Biochemist: Which surface of the target does this binder cover? The target is a PqqD family protein from Pseudazoarcus pumilus, and the binder is a 64-residue minibinder. Here are the two starting sequences.
Target: MSSSGSNRGIAYVFRPDVVATLVEDGAVLLDLDSKYFYSANQGAWQVLMPFETGATFGQIREHCRLLGADEADLVAVDGICEQLLADTLIEPIEGDCPPLSVEGGDWAFPTFEKHREPLQKIMASAFDPSIPLAE
Starting binder: SSSSESEEELAERMTKYAKRLIEEEGMTPEELLKEFVKMIRNGAPPEEIEEFGDVMIEIIKEYR

Folding the sequences together gives this model.
């Protein structure tokens, strides 16, 4: 019996112009093209980290589920993946889908925030609670 | 420390600093971004954050 359909999702990797760095409370991403910054907590980093080497969205969901993500968490995971595509932070990989082989950490509800304006003083408030994020 | 610099002097200082970090200290883009985050967390003035961010992005793109 041969498989009759594709049961593989498209694999994605961060575009080369996306820079990510770990900080004490999660991670920060910078898109060198758009100049937008993004902040991610530890849970969101579990969604993002596999894209450093490549992953399908199905692999991301299963990774997060194995770490303890419940259904509300997985809705947020899907939302993050959709935002990565919408903002062109990830791009499809040509060729074979790589295996997902990352070591996970403790799970937390994922938060991933795009700063409203690139390189504006409002952007700083993601790291300084005394500065309003918006309005 | 408080700054009495003009806007032009600030831009020149930030440019020289970012170039030194990459060219002389060999910082990766990730390390430079982390320095930017530290600057924000330490409560640097918004104009310094903005200027350093602009310079950082241009220099990273130049040295990638």
């Amino acid at each position: 019996m041969s498989s009759s359909g594709s049961n593989r999702g498209i694999a994605y990797v961060f575009r080369p112009d996306v820079v990510a760095t770990l900080v004490e409370d999660g991670a920060v991403l910078l898109d060198l093209d758009s100049k937008y910054f993004y902040s991610a907590n530890q849970g969101a980093w579990q969604v993002l980290m596999p894209f450093e080497t490549g992953a399908t969205f199905g692999q991301i969901r299963e990774h997060c589920r194995l770490l303890g993500a419940d259904e509300a968490d997985l809705v947020a995971v899907d939302g993050i993946c959709e935002q990565l595509l919408a903002d062109t932070l990830i791009e499809p990989i040509e060729g074979d889908c790589p295996p997902l082989s990352v070591e996970g950490g403790d799970w937390a509800f994922p938060t991933f925030e795009k700063h409203r304006e690139p390189l504006q003083k409002i952007m700083a408030s993601a790291f300084d609670p005394s500065i309003p994020l918006a309005e | 420390s408080s700054s009495s610099e003009s806007e032009e002097e600030l831009a020149e200082r930030m440019t020289k600093y970012a170039k030194r970090l990459i060219e002389e200290e060999g910082m990766t883009p990730e390390e430079l971004l982390k320095e930017f985050v530290k600057m924000i967390r330490n409560g640097a003035p918004p104009e310094e954050i903005e200027e350093f961010g602009d310079v950082m992005i241009e220099i990273i793109k130049e040295y990638r």

Structural biologist: It covers a mostly greasy face built from the target's strands, around V19, T21, V28, L30 and F37, with L119 and M123 on a neighbouring helix. Acidic D17, E24 and D25 lie in loops at the edges. Two binder helices cover it: helix 2 brings P29, E30, L33, K34, F36, V37, I40 and R41, while helix 3 brings I57, I60 and K61, with R64 just beyond. Structures and outcomes alike are computed estimates, not measurements.

Biochemist: Round one is F36->I. On helix 2, F36 rests against the target's F37 and L119. Is binding lost with F36->I?

Structural biologist: No, it's predicted to be preserved, with no real gain, so the working design stays as it was. I36 keeps F37 but drops L119, while the binder shifts and its L33 reaches L29. Isoleucine is still greasy, which may be enough here.

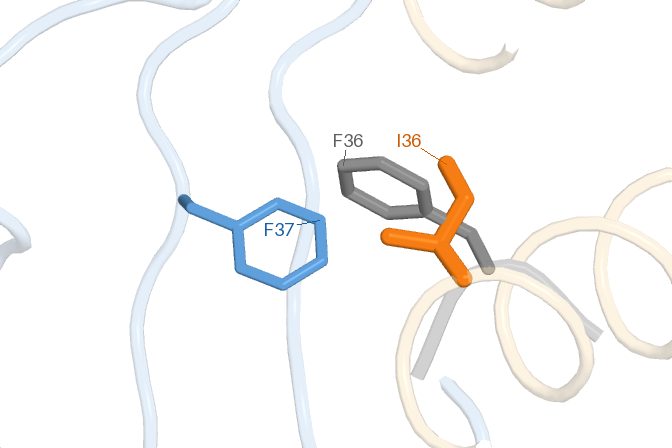
F36->I beside the target's F37, with the old side chain gray, the new one orange and the target blue. Only one of the repeated predictions is pictured each time, with dashes for its possible hydrogen bonds; only those that persist from model to model count as bonds in the text.

Biochemist: Round two is I57->W. On helix 3, I57 touches the target's L30, L32, K35 and L119. What's the binding verdict on I57->W?

Structural biologist: Unfavorable: weaker predicted binding, and the working design is unchanged. W57 keeps all four neighbours and adds a side-chain H-bond to the backbone of L32. But the binder shifts, K34 loses its H-bond to the backbone of L22, and K61 loses L32. Tryptophan's bulk probably costs more than it brings.

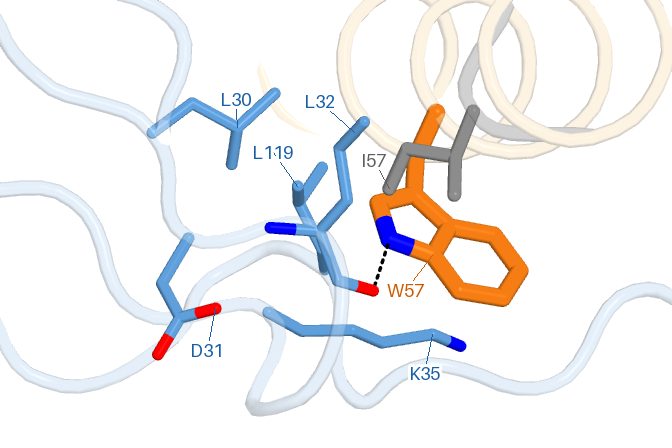
I57->W beside the target's L30, L32, K35 and L119.

Biochemist: Round three pairs L33->Y with K34->H. L33 sits among the target's V19, T21, V28, L30 and F37; the side chain of K34 H-bonds to the backbone of L22. Would this pair be a step backward for this binder?

Structural biologist: Yes, predicted binding worsens badly, and the pair is dropped. The model can't place either new side chain reliably. Tyrosine brings a larger, partly polar side chain to a greasy spot, a plausible problem, but the two effects can't be separated.

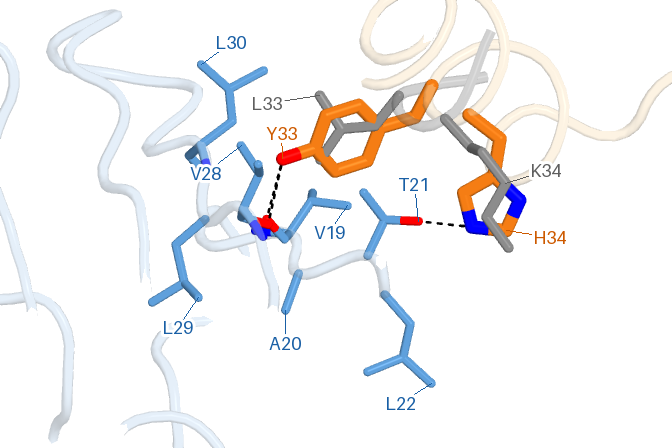
L33->Y and K34->H beside the target's V19, T21, L22, V28 and L30.

Biochemist: Round four pairs L33->V with F36->S. The old residues are the same L33, amid those five target residues, and F36, against F37 and L119. Is binding lost with this pair?

Structural biologist: Yes, binding is predicted to decline, so the working design stands. V33 keeps V19, T21 and L30 but loses V28 and F37, and S36 has no lasting contact. Both replacements are smaller, so lost greasy contact is the likely reason, with the shares unknown.

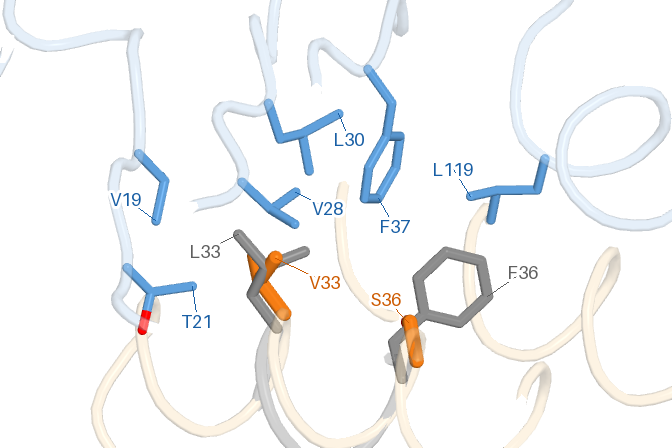
L33->V and F36->S beside the target's V19, T21, V28, L30, F37 and L119.

Biochemist: Round five pairs E30->L with K61->E. E30 lies on V19 and makes a backbone H-bond to T21; K61 lies along L32. What's the binding verdict on the pair?

Structural biologist: Unfavorable: much weaker predicted binding, and neither substitution is kept. L30 of the binder still meets V19 but loses the H-bond, and E61 only grazes L32. The binder shifts, and its L33 loses V19 and F37. That disturbance fits the decline, but doesn't say which substitution causes it.

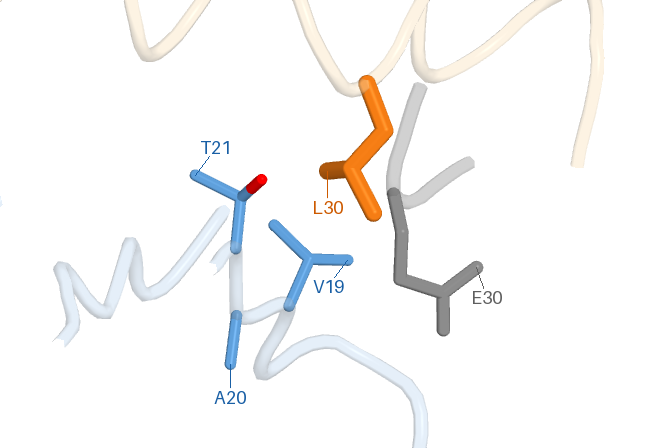
E30->L beside the target's V19, A20 and T21.

Biochemist: Round six pairs E50->V with G53->Y, both on helix 3. E50 is only marginally in reach of the target's L119 and Q120, and G53 of L119. Would this pair be a step backward for this binder?

Structural biologist: No, a step forward: predicted binding improves, and both substitutions join the working design. V50 now rests on L119. Y53 covers L30, F37 and P118, and its side chain H-bonds to the backbone of K35. Greasy and aromatic surface probably suits this patch, though K34 loses its H-bond to L22. The pair shares the credit.

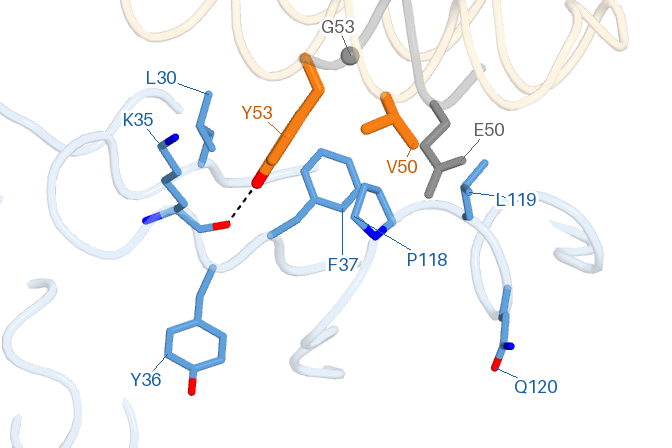
E50->V and G53->Y beside the target's L30, K35, F37, P118 and L119.

Biochemist: Round seven pairs P29->L with V37->I. P29 touches V19, and V37 sits against V23 and V28. Is binding lost with this pair?

Structural biologist: Yes, predicted binding declines sharply, and the working design keeps P29 and V37. Neither new residue is placed reliably. Both are greasy replacements, so polarity isn't the issue; the contacts don't explain the size of the drop.

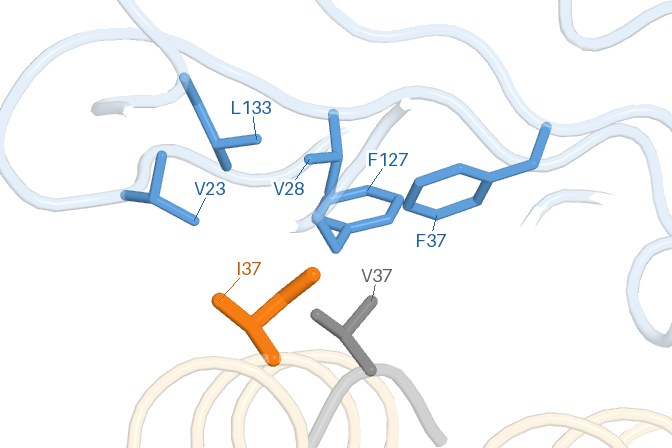
V37->I beside the target's V23, V28, F37, F127 and L133.

Biochemist: Round eight pairs E30->Q with L33->F. E30 now touches V19 and T21, and L33 still reaches V19, T21, V28, L30 and F37. What's the binding verdict on the pair?

Structural biologist: Unfavorable: far weaker predicted binding, so both are rejected. Q30 keeps its neighbours and gains a backbone H-bond to T21. F33 gives up V19 for L29, while K34 loses T21 and Y53 loses P118. Phenylalanine's bulk may crowd this spot, but the pair leaves that unproven.

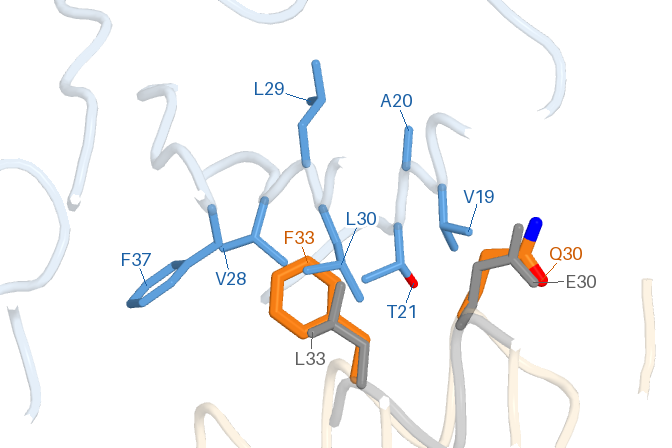
E30->Q and L33->F beside the target's V19, T21, V28, L29, L30 and F37.

Biochemist: Round nine is I57->L. I57 now touches L30, L32 and K35. Would I57->L be a step backward for this binder?

Structural biologist: Yes, predicted binding worsens greatly, and I57 stays. The model has no dependable placement for L57. Leucine is as greasy as isoleucine and the same size, so side-chain shape is the likelier culprit.

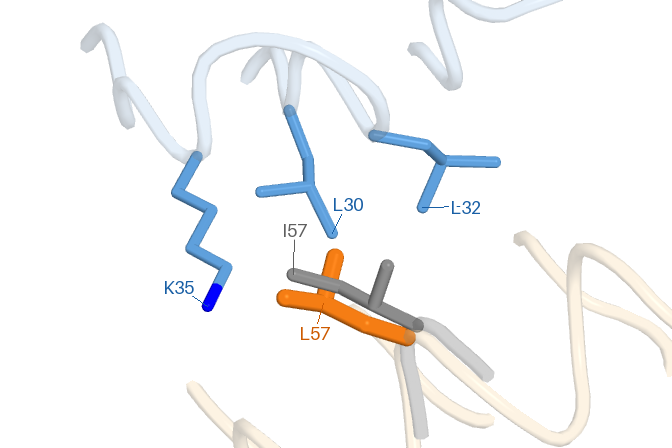
I57->L beside the target's L30, L32 and K35.

Biochemist: Round ten pairs I57->E with R64->Q. I57 has the same three neighbours. R64's side chain H-bonds to the backbone of P16, forms a salt bridge with D17 and lies along L32. Is binding lost with this pair?

Structural biologist: Yes, predicted binding falls steeply, and the working design is unchanged. Neither replacement is placed with confidence. E57 puts a charge near L30 and L32, and Q64 can't form a salt bridge; either could hurt.

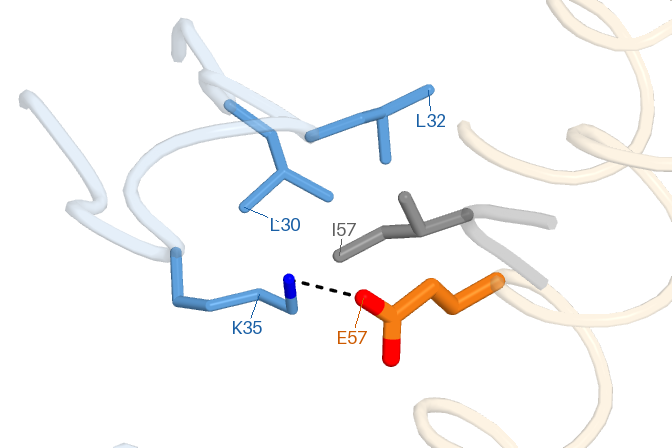
I57->E beside the target's L30, L32 and K35.

Biochemist: Round eleven pairs P29->V with R64->V. P29 touches V19, and R64 holds P16, D17 and L32 as before. What's the binding verdict on the pair?

Structural biologist: Unfavorable: much weaker predicted binding, and both original residues stay. Again, neither new side chain has a trustworthy position. V64 has no charge for D17 and can't H-bond through its side chain, a plausible loss, but P29->V may contribute.

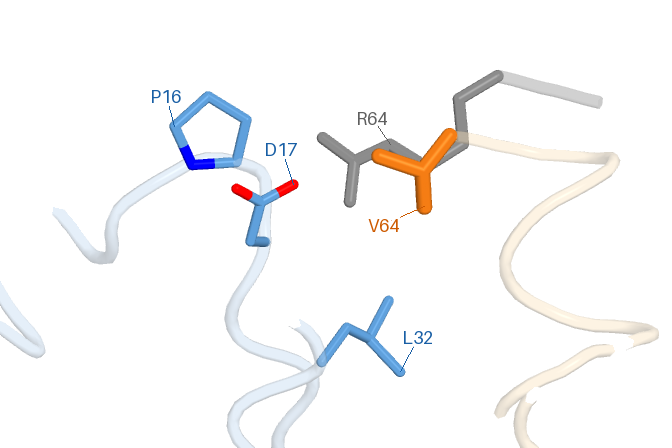
R64->V beside the target's P16, D17 and L32.

Biochemist: Round twelve is F36->W. In the working design, F36 sits on the target's F37 and P118. Would F36->W be a step backward for this binder?

Structural biologist: No, a step forward: binding is predicted to be stronger, and W36 joins the working design. It keeps F37 and trades P118 for L119. E30 regains its backbone H-bond to T21, but L33 loses F37 and I40 loses I122. Tryptophan's broad aromatic surface may help, though the contacts alone don't settle it.

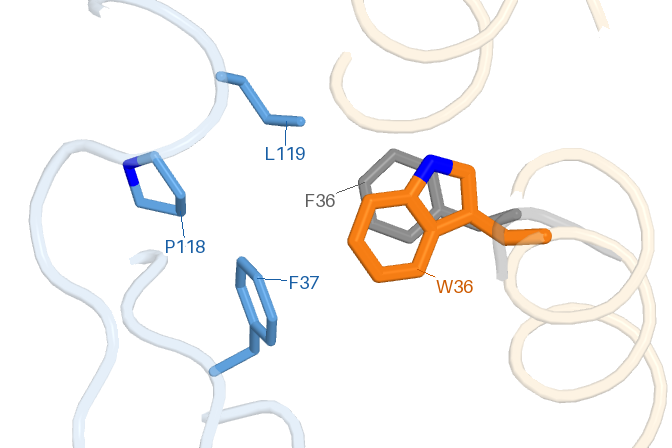
F36->W beside the target's F37, P118 and L119.

Biochemist: Round thirteen is E31->A. E31 is on helix 2 but has no lasting contact with the target. Is binding lost with E31->A?

Structural biologist: No, it's preserved in the predictions, and the working design keeps E31. A31 makes no contact either, which fits the flat result. Yet P29 loses V19, E30 its H-bond to T21, and R64 its salt bridge with D17, all without a predicted penalty.

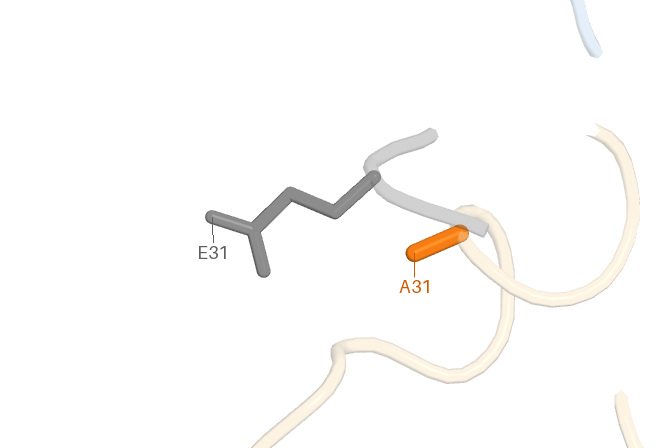
E31->A, with no target residue close enough to be drawn.

Biochemist: Round fourteen is Y53->M. Y53 covers L30, F37 and L119, and its side chain H-bonds to the backbone of K35. What's the binding verdict on Y53->M?

Structural biologist: Unfavorable: far weaker predicted binding, so Y53 stays. M53 only brushes L30 and K35. New contacts elsewhere, including a salt bridge from K61 to D33, don't compensate. Methionine is greasy but has neither the aromatic ring nor the hydroxyl, so losing one or both probably matters.

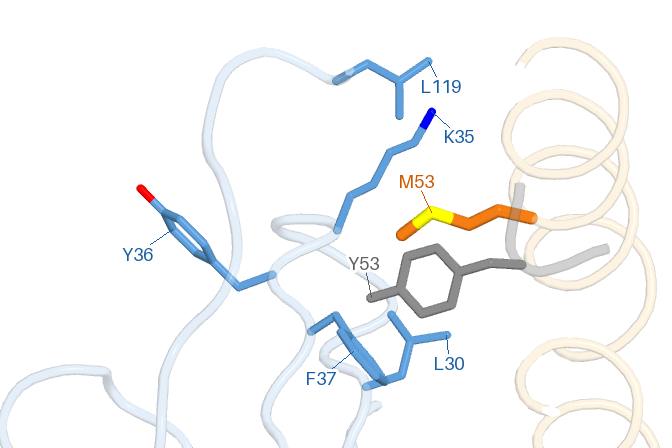
Y53->M beside the target's L30, K35, F37 and L119.

Biochemist: Round fifteen is K61->L. K61 lies along L32. Would K61->L be a step backward for this binder?

Structural biologist: No, more like standing still in the predictions, so K61 remains. L61 meets the same L32, suggesting that the lysine's charge adds little here.

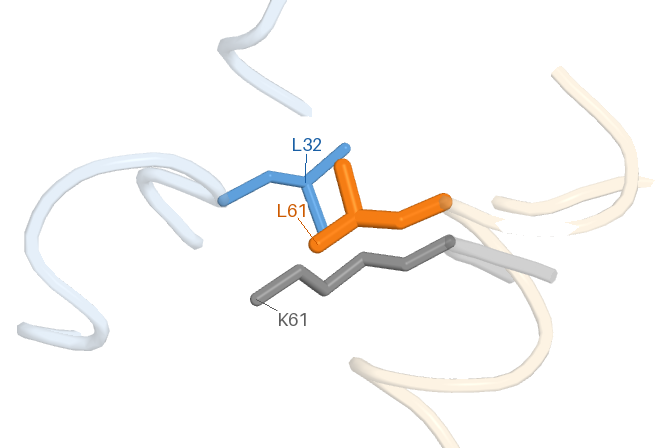
K61->L beside the target's L32.

Biochemist: Round sixteen is E47->N. E47, on helix 3, has only a faint contact with M123. Is binding lost with E47->N?

Structural biologist: No, predicted binding is preserved, and E47 stays. N47 has no lasting contact, so there was probably little to lose.

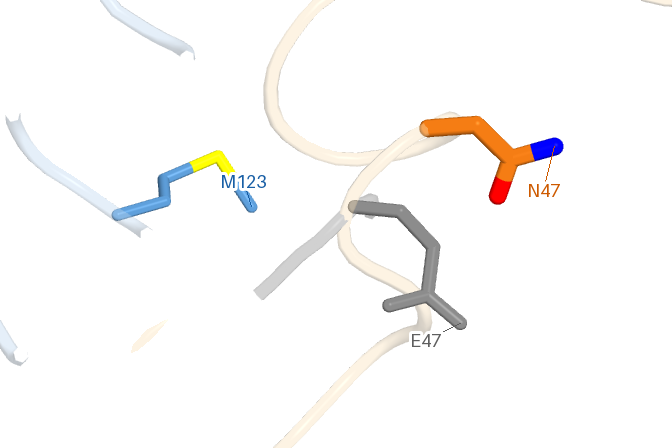
E47->N beside the target's M123.

Biochemist: Round seventeen is I57->V. I57 still touches L30, L32 and K35. What's the binding verdict on I57->V?

Structural biologist: Indifferent: no real change is predicted, and I57 stays. V57 keeps L30 and K35 but loses L32. The binder shifts, D54 gains a salt bridge with K35, and R64 loses its own with D17. Valine shares isoleucine's branching next to the backbone, which leucine lacks; that may be why it is tolerated.

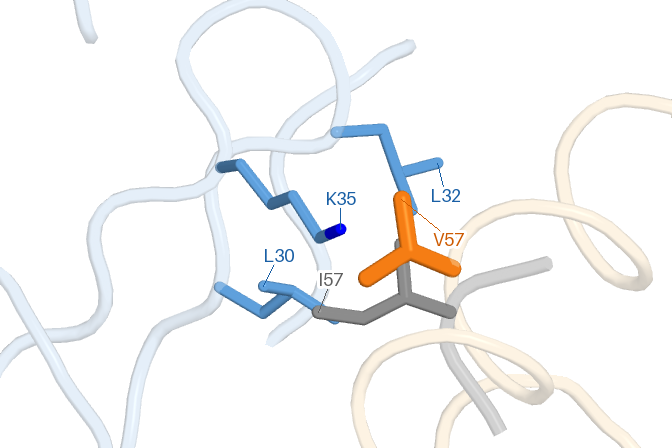
I57->V beside the target's L30, L32 and K35.

Biochemist: Round eighteen is L33->D. L33 now sits on V19, T21, V28 and L30. Would L33->D be a step backward for this binder?

Structural biologist: Yes, predicted binding worsens drastically, and L33 stays. D33 has no reliable placement. A negative charge among greasy side chains is the likely reason.

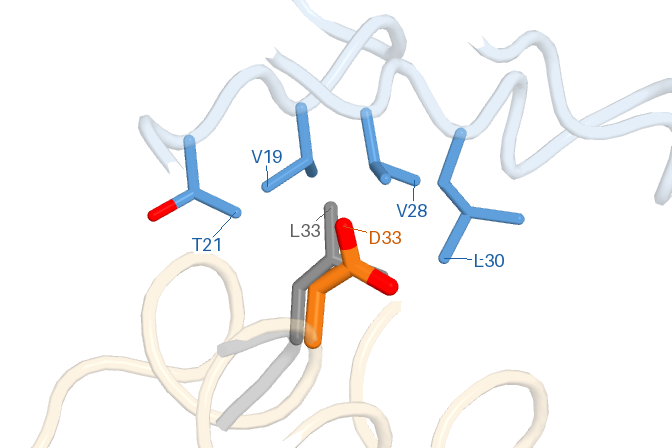
L33->D, laid onto the earlier design's pose, beside the target's V19, T21, V28 and L30.

Biochemist: So which design comes out on top?

Structural biologist: The one carrying E50->V, G53->Y and F36->W, predicted to bind far more strongly than the start. Its modelled interface is confident, though real binding remains unknown.
Final binder: SSSSESEEELAERMTKYAKRLIEEEGMTPEELLKEWVKMIRNGAPPEEIVEFYDVMIEIIKEYR

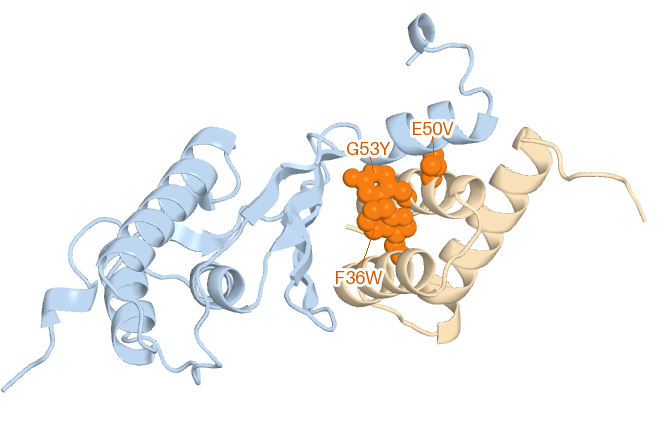
The whole final complex, target pale blue and binder pale orange, with the side chains changed from the start as orange spheres.

Biochemist: What does this target want from a binder?

Structural biologist: The predictions favor a greasy core with polar contacts at its rim. At 33, facing V19, T21, V28 and L30, keep leucine: aspartate fails alone, while tyrosine, phenylalanine and valine fail only in pairs, so their verdicts are less certain. At 57, favor isoleucine or valine; avoid leucine and tryptophan, and probably glutamate.

At 53, choose tyrosine over methionine, to cover L30, F37 and L119 and H-bond to the backbone of K35. At 36, tryptophan is favored beside F37 and L119; isoleucine merely matched phenylalanine in the starting design, and serine looks risky. Valine at 50 suits L119 and M123, though it arrived together with Y53.

Keep P29, V37 and R64 as a precaution, since their replacements were tested only in pairs. R64's salt bridge with D17 can disappear without a predicted penalty, so don't rest the design on it alone. Positions 31, 47 and 61 tolerate the single changes tried, and offer little obvious leverage.